Biochemist: The target is the Lmo0815 protein: MKDILRDIGVIARALDSISNIEFKELNLAKGQFIYLVRICENQGIIQEKLVDILKIDRTTASRAIKNLEKNGLIIKKQNKNNKKNKLLFPTEKGQQLYPLIIRENEYSNAVALKGFTEAEINMLTDALKKVKENIADDWLYVKKGNKRSY

The starting design is an 86-residue minibinder: DKLARDFVKSLPEKERKLLKKYVDNNIRVAENPSSSSKQKTAAGAKILAVVFFGGGRKLTRRLVDVFLKDEKKFFKEAMKLKKALQ

Predicted structure:
Amino acid sequence: MKDILRDIGVIARALDSISNIEFKELNLAKGQFIYLVRICENQGIIQEKLVDILKIDRTTASRAIKNLEKNGLIIKKQNKNNKKNKLLFPTEKGQQLYPLIIRENEYSNAVALKGFTEAEINMLTDALKKVKENIADDWLYVKKGNKRSY
Amino acid sequence: DKLARDFVKSLPEKERKLLKKYVDNNIRVAENPSSSSKQKTAAGAKILAVVFFGGGRKLTRRLVDVFLKDEKKFFKEAMKLKKALQ
């Protein structure tokens, strides 16, 4: 059986390293750019939903959100439906940095997918989505403090 | 001044001409009394983007710091770029 998970891990680390280097000059250190992207795309999102989408621990997400707010890239608004959960919105400056981040992401995709046909890209996209869905329950199970049996 | 001149010298002449027009247009937006705060922020971000993607690493660092903190100071730095593109 081929071990695709090792390749996924190497790819994720390599791309994260590149983006951290390139976006350091934009004051978006330590992967904070992905949080800004998701907030721009889902204006009004709460932190719990962001954690769920990104499969990131709550403490890491909280720190990134605080840094984005400190740098003037997002704001928090009162949630009328739940006083404990603030709604996250990009500021004008945050919205204006979004295209820079997306352009870098598009470039990385073009490099990674060089030589692929559109049909192959579609198949790869669907396969990776399935892999993500297959591990989502295990991720949550372990994050809640449970031990897996193997 | 030196950061702007170094960046401009790194560019082919064809790219300098396109950059000059782009920078001029966005500085004009910032100088227009009718421009909203939102429009000025967008114009600043467009100048920052073209320097960032044009490979001006040192100039990008200078520009992003003032972009986040002080709009008037940002456009003073952008004017140095405009002058270097003459």

How does it sit on the target?

Structural biologist: It can't be placed reliably. All structures here, and all verdicts on whether binding rises, falls or holds, are computed rather than measured.

Biochemist: Is the mutant with Arg57Leu and Leu68Gln, in the binder's fourth helix, an upgrade or a downgrade?

Structural biologist: A predicted downgrade. Neither design has a dependable pose, so contacts can't explain it. The start remains the running best.

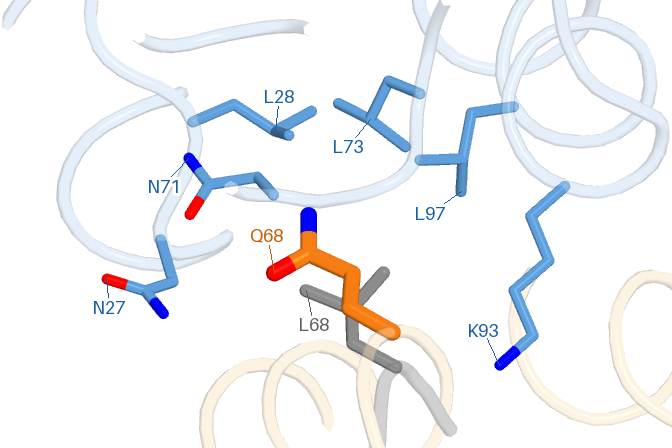
Binder change Leu68Gln, with the old side chain gray, the new one orange, and target residues including Leu73, Lys93 and Leu97 blue. The close-ups each come from a single predicted structure, whose polar contacts are dashed; some don't hold up in repeat predictions, and the text doesn't count them.

Biochemist: Is the binder improved by Ala45Pro, in helix 3?

Structural biologist: It appears not; predicted binding stays about level. Proline often disrupts helices, but with neither version securely placed, its role here is unclear. Ala45 stays.

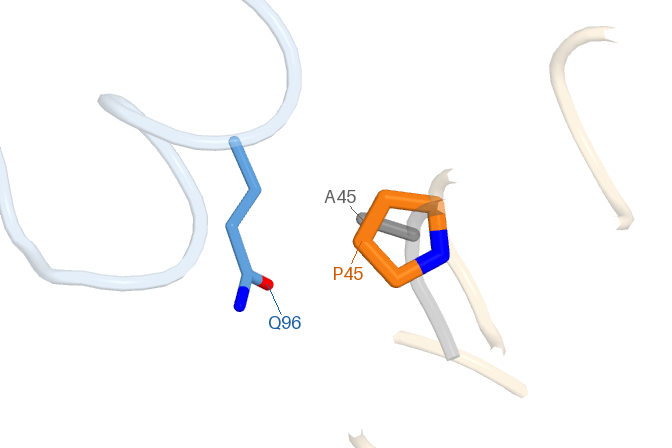
Binder change Ala45Pro with target Gln96.

Biochemist: With Thr41Arg in helix 3 and Val64Ile in helix 4, does it hold on as well as before?

Structural biologist: No, it is predicted to hold less well. Both side chains grow and one gains a charge, but the placement is too uncertain to say why that hurts.

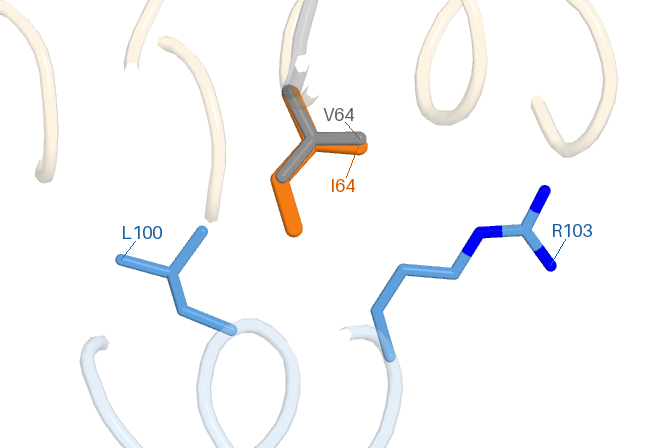
Binder change Val64Ile with target Leu100 and Arg103, the old binder laid onto the new pose.

Biochemist: Should Arg61Thr with Phe67Trp, both in helix 4, be considered a gain-of-binding mutant?

Structural biologist: Yes, the predicted gain is large, and a clear pose emerges. Thr61 hydrogen-bonds to the backbone of target Glu25. Trp67 lies against target Lys93, Gln96 and Leu97, with its backbone hydrogen-bonded to Lys93. The broader ring may anchor the helix, though either change could contribute. Both enter the running best.

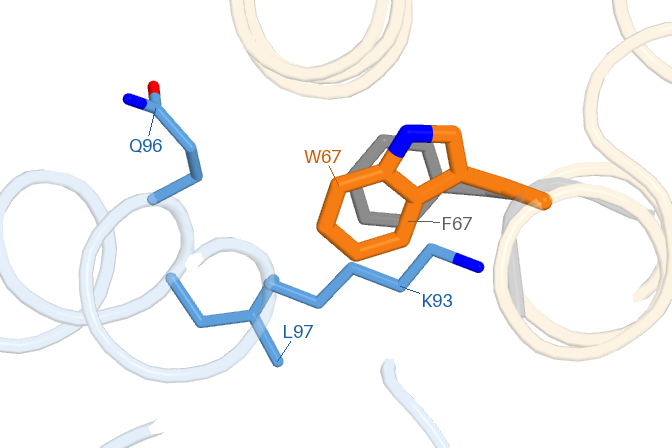
Binder change Phe67Trp with target Lys93, Gln96 and Leu97.

Biochemist: Would you expect Ala49Glu, in helix 3, to loosen the hold?

Structural biologist: No, it tightens the predicted hold. Like alanine, glutamate touches target Leu100, but it also reaches target Arg103 to form a salt bridge. That charge pairing probably explains the gain, and Glu49 is carried forward.

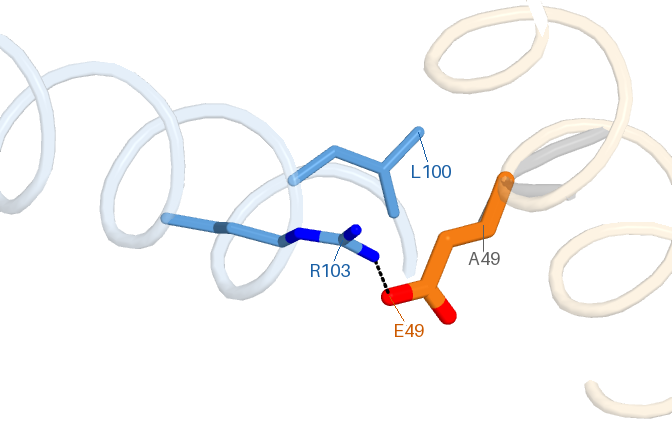
Binder change Ala49Glu with target Leu100 and Arg103.

Biochemist: Is Phe53Val with Arg57Lys a step up or down?

Structural biologist: A large step down in predicted binding. Phe53, in helix 3, covers target Leu100 and Arg103, whereas valine reaches only Arg103. Lys57 still touches target Glu25 but lacks arginine's salt bridge, so positive charge alone may not suffice. Either loss could matter.

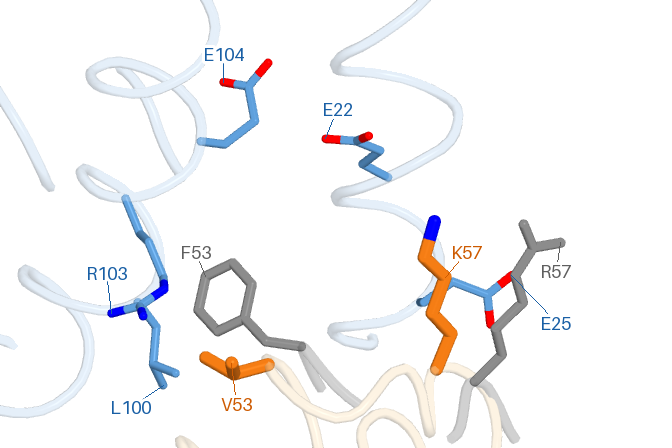
Binder changes Phe53Val and Arg57Lys with target Glu25, Leu100 and Arg103.

Biochemist: Is the running best improved by Ala45Leu and Arg57Asn?

Structural biologist: It appears not; computed binding worsens sharply, and the pose becomes uncertain. Ala45 sits against target Gln96, where leucine may be too bulky, and short, neutral asparagine cannot replace the salt bridge to target Glu25.

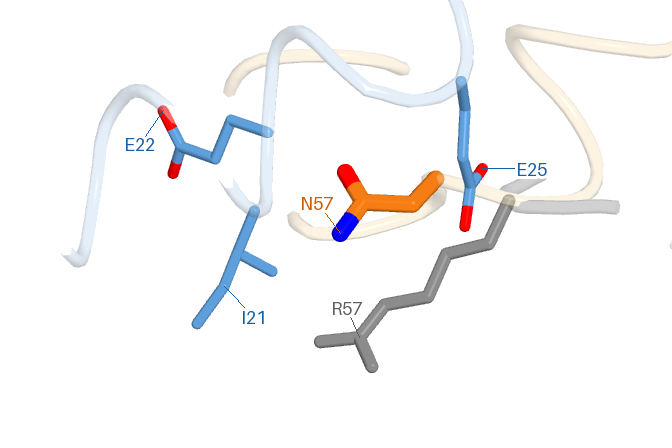
Binder change Arg57Asn with target Ile21, Glu22 and Glu25.

Biochemist: Does the mutant with Glu49Ala and Val64Phe hold on as well?

Structural biologist: No, its modelled hold is weaker. Returning to alanine undoes the earlier gain, removing the bridge to target Arg103 and only grazing Leu100. Phe64 keeps valine's contact with target Leu26 but trades Asn27 for Leu28 and Leu97, while binder Phe52 shifts from target Glu25 to Leu100. The new hydrophobic contacts apparently don't compensate.

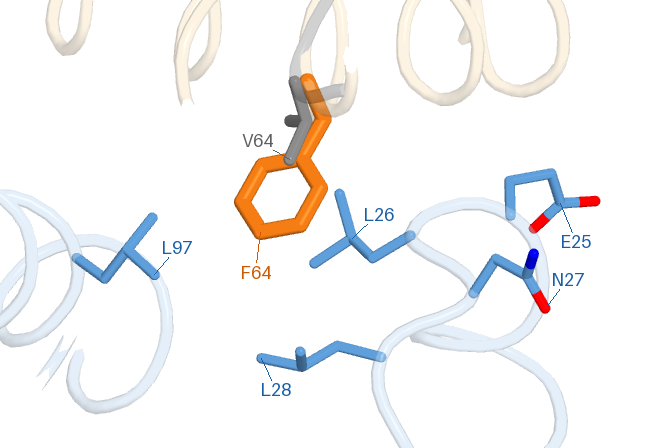
Binder change Val64Phe with target Leu26, Asn27, Leu28 and Leu97.

Biochemist: Does Glu49Thr count as a gain-of-binding change?

Structural biologist: No, it is predicted to lose binding. Threonine preserves the contact with target Leu100 but not the bridge to Arg103. As a lone change, it strengthens the case that glutamate's charge matters.

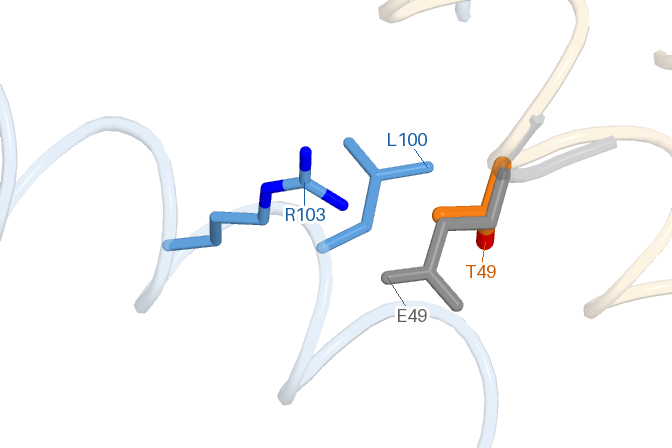
Binder change Glu49Thr with target Leu100 and Arg103.

Biochemist: Would Lys38Ser and Ala42Glu, in helix 3, loosen the hold?

Structural biologist: Yes, greatly, in the prediction. Lys38 rests against target Glu92, while serine hydrogen-bonds to it instead. Glu42 presses on target Gln96, which alanine only brushes. Removing a positive charge and adding a negative one near Glu92 may outweigh those new contacts.

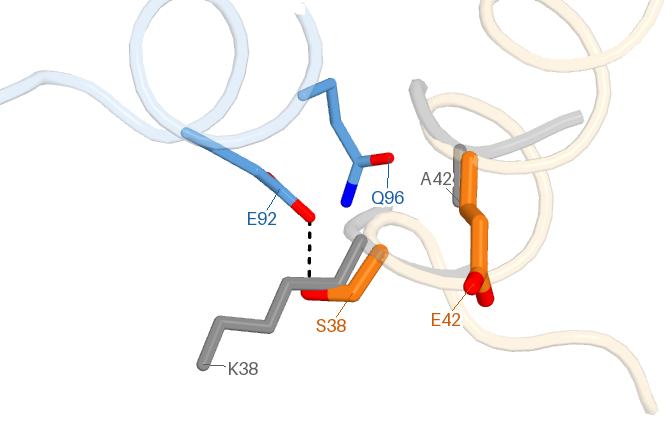
Binder changes Lys38Ser and Ala42Glu with target Glu92 and Gln96.

Biochemist: Is Thr60Ile with Arg62Lys, in helix 4, an upgrade or a downgrade?

Structural biologist: A computed downgrade. Ile60 adds target Leu26 to threonine's contact with Glu25, but binder Phe52 loses its own contact with that glutamate, perhaps through crowding. Neither side chain at position 62 steadily engages the target.

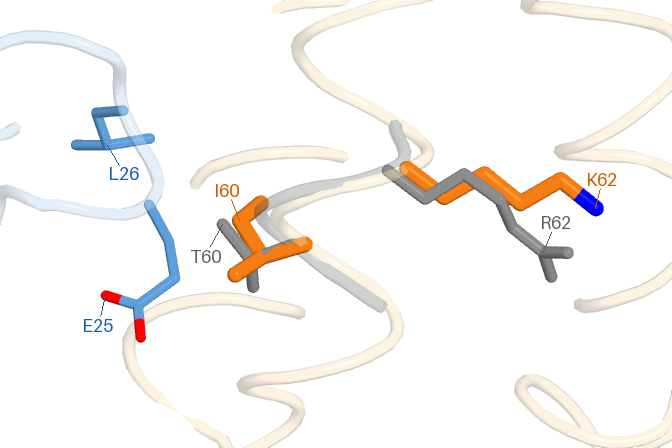
Binder changes Thr60Ile and Arg62Lys with target Glu25 and Leu26.

Biochemist: Do Trp67Tyr and Leu68Trp improve the binder?

Structural biologist: It appears not; predicted binding falls steeply. Tyr67 only skims target Lys93 and Gln96 and loses Leu97. Trp68 keeps leucine's contacts with target Leu73 and Lys93, adding packing against Lys93 and Leu97. Elsewhere, binder Phe52 leaves target Glu25, Thr61 loses a hydrogen bond there, and binder Glu71 stops packing against Lys93. A neighbouring tryptophan seems no substitute for Trp67.

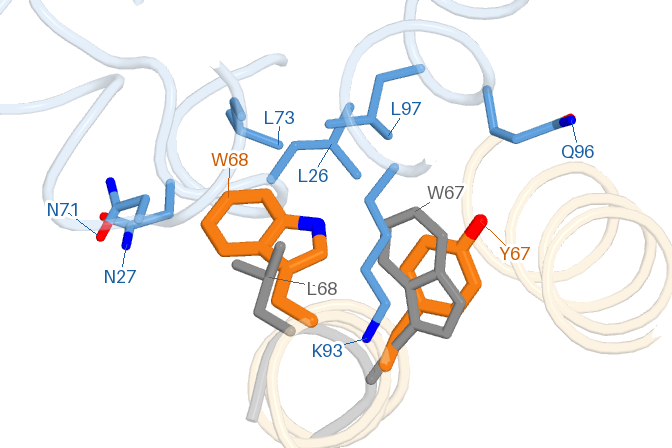
Binder changes Trp67Tyr and Leu68Trp with target Leu73, Lys93, Gln96 and Leu97.

Biochemist: With Lys38Tyr and Ala42Gln, does it hold on as well as before?

Structural biologist: No, the expected hold is far weaker. Tyr38 still meets target Glu92, and Gln42 meets target Gln96 more fully than alanine does. However, Thr61 loses a hydrogen bond to target Glu25, and Glu71 its salt bridge to target Lys93. No acid is added this time, so lysine's missing charge or bulk at 42 may be responsible.

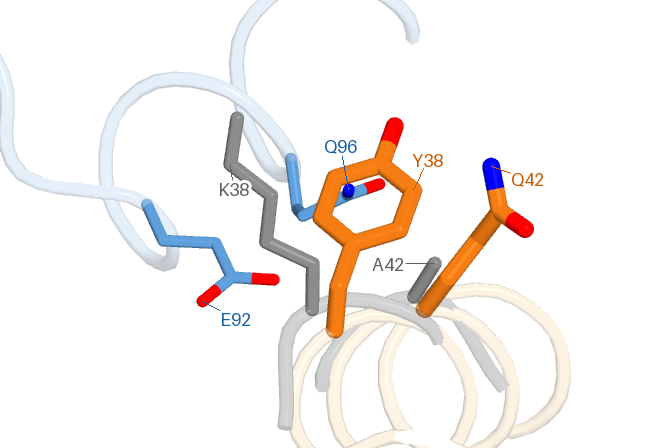
Binder changes Lys38Tyr and Ala42Gln with target Glu92 and Gln96.

Biochemist: Should Thr61Arg, with Glu71Leu in helix 5, be considered a gain-of-binding mutant?

Structural biologist: No, it loses predicted binding. Arg61 replaces threonine's hydrogen bonds to the backbone of target Glu25 with a salt bridge to its side chain. Binder Arg57 switches from that glutamate to target Glu22, suggesting the arginines compete. Thr60 gains contact with target Leu26, while Leu71 lets go of target Lys93.

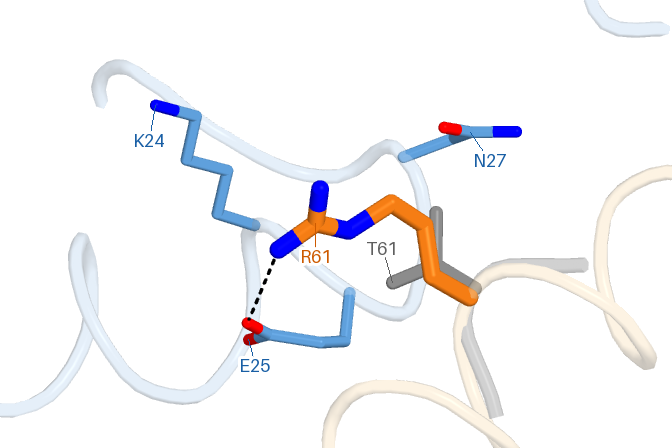
Binder change Thr61Arg with target Lys24, Glu25 and Asn27.

Biochemist: Would you expect Lys38Ser with Thr60Ile to loosen the grip?

Structural biologist: Yes, the modelled grip loosens a great deal. Serine again swaps packing for a hydrogen bond to target Glu92, and isoleucine again gains target Leu26 as binder Phe52 leaves Glu25. Ala42 is untouched, which adds suspicion to the loss of Lys38 without isolating it.

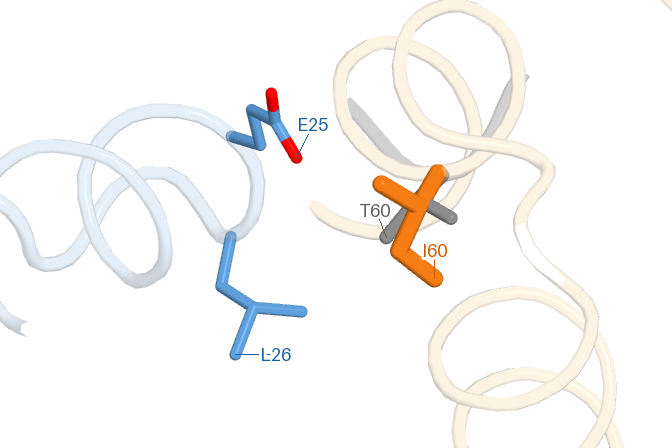
Binder change Thr60Ile with target Glu25 and Leu26.

Biochemist: Is Phe53Tyr with Leu68Phe an upgrade or a downgrade?

Structural biologist: A predicted downgrade. Tyr53 keeps its packing and adds hydrogen bonds to the target backbone at Leu100 and Glu104, while Phe68 adds target Asn71. Binder Ala42, Phe52 and Asp65 gain contacts too, although Glu71 loses its bridge to target Lys93. The contacts don't readily explain this decline.

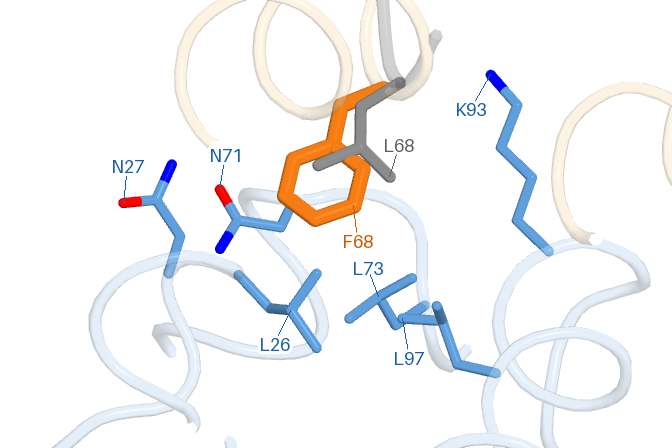
Binder change Leu68Phe with target Asn71, Leu73 and Lys93.

Biochemist: Is the binder improved by Trp67Phe and Phe75Tyr?

Structural biologist: It appears not; computed binding worsens. Phe67 retains target Lys93 and Leu97 but misses Gln96, which binder Thr41 picks up, and Glu71 disengages from Lys93. Position 75, in helix 5, has no lasting target contact either way, so the smaller ring at 67 is the likelier cause.

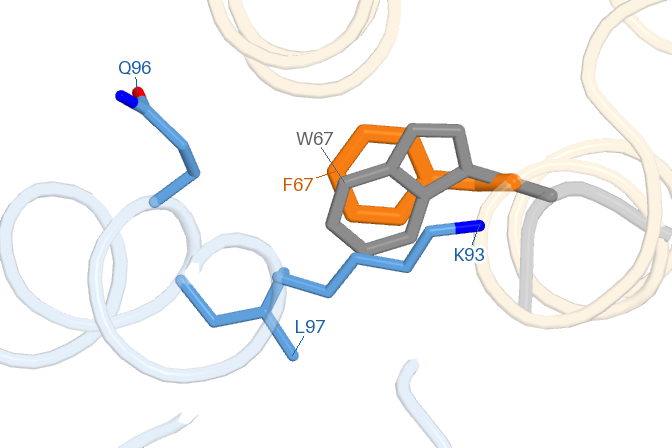
Binder change Trp67Phe with target Lys93, Gln96 and Leu97.

Biochemist: With Gln39Ala in helix 3 and Val66Ala in helix 4, does it still hold on as well?

Structural biologist: Yes, and it is predicted to hold even better, so both join the running best. Neither position steadily touches the target before or after, and Glu71 loses target Lys93, so contacts don't explain the gain. Alanine favors helices and may steady these two.

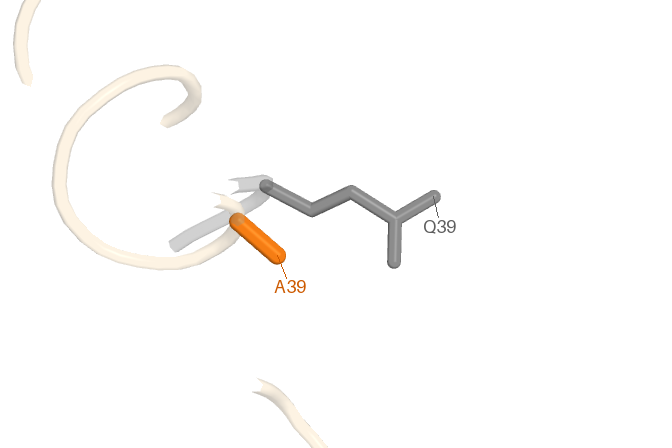
Binder change Gln39Ala, with no target residue close enough to be drawn.

Biochemist: Which design is best overall?

Structural biologist: The one combining Gln39Ala, Ala49Glu, Arg61Thr, Val66Ala and Phe67Trp, with a well-defined interface and far better predicted binding than the start: DKLARDFVKSLPEKERKLLKKYVDNNIRVAENPSSSSKAKTAAGAKILEVVFFGGGRKLTTRLVDAWLKDEKKFFKEAMKLKKALQ

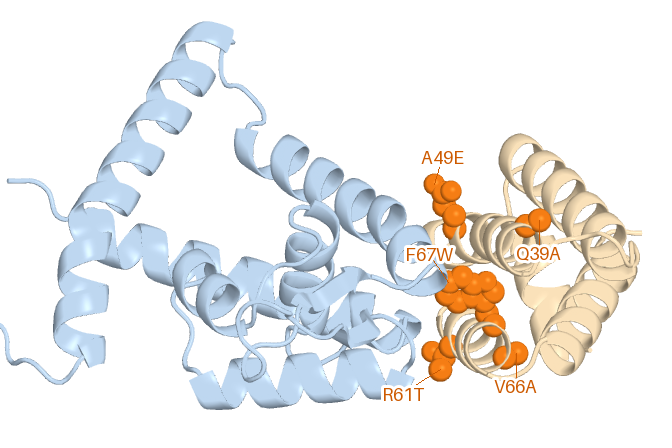
The final complex, with the target pale blue, the binder pale orange, and side chains that differ from the start as orange spheres.

Biochemist: What does this target want from a binder?

Structural biologist: The predictions favor an interface carried by binder helices 3 and 4, with hydrophobic packing flanked by complementary charges. Trp67 spans target Lys93, Gln96 and Leu97, with Leu68 also on Lys93. Phe53 covers target Leu100 and Arg103, Phe52 lies against target Glu22, Phe23, Glu25 and Leu26, and Val64 also meets that leucine.

The clearest evidence is for glutamate at binder position 49, facing target Arg103. The other preferences rest on paired changes: arginine at 57 and threonines at 60 and 61 around target Glu25, lysine at 38 beside target Glu92, small residues at 42 and 45, and alanines away from the interface at 39 and 66.

The predictions disfavor shrinking the rings at 53 and 67, putting aromatics at 64 or 68, displacing Phe52, or removing the charges at 38, 49 and 57. Extra contacts alone are no guarantee of better predicted binding.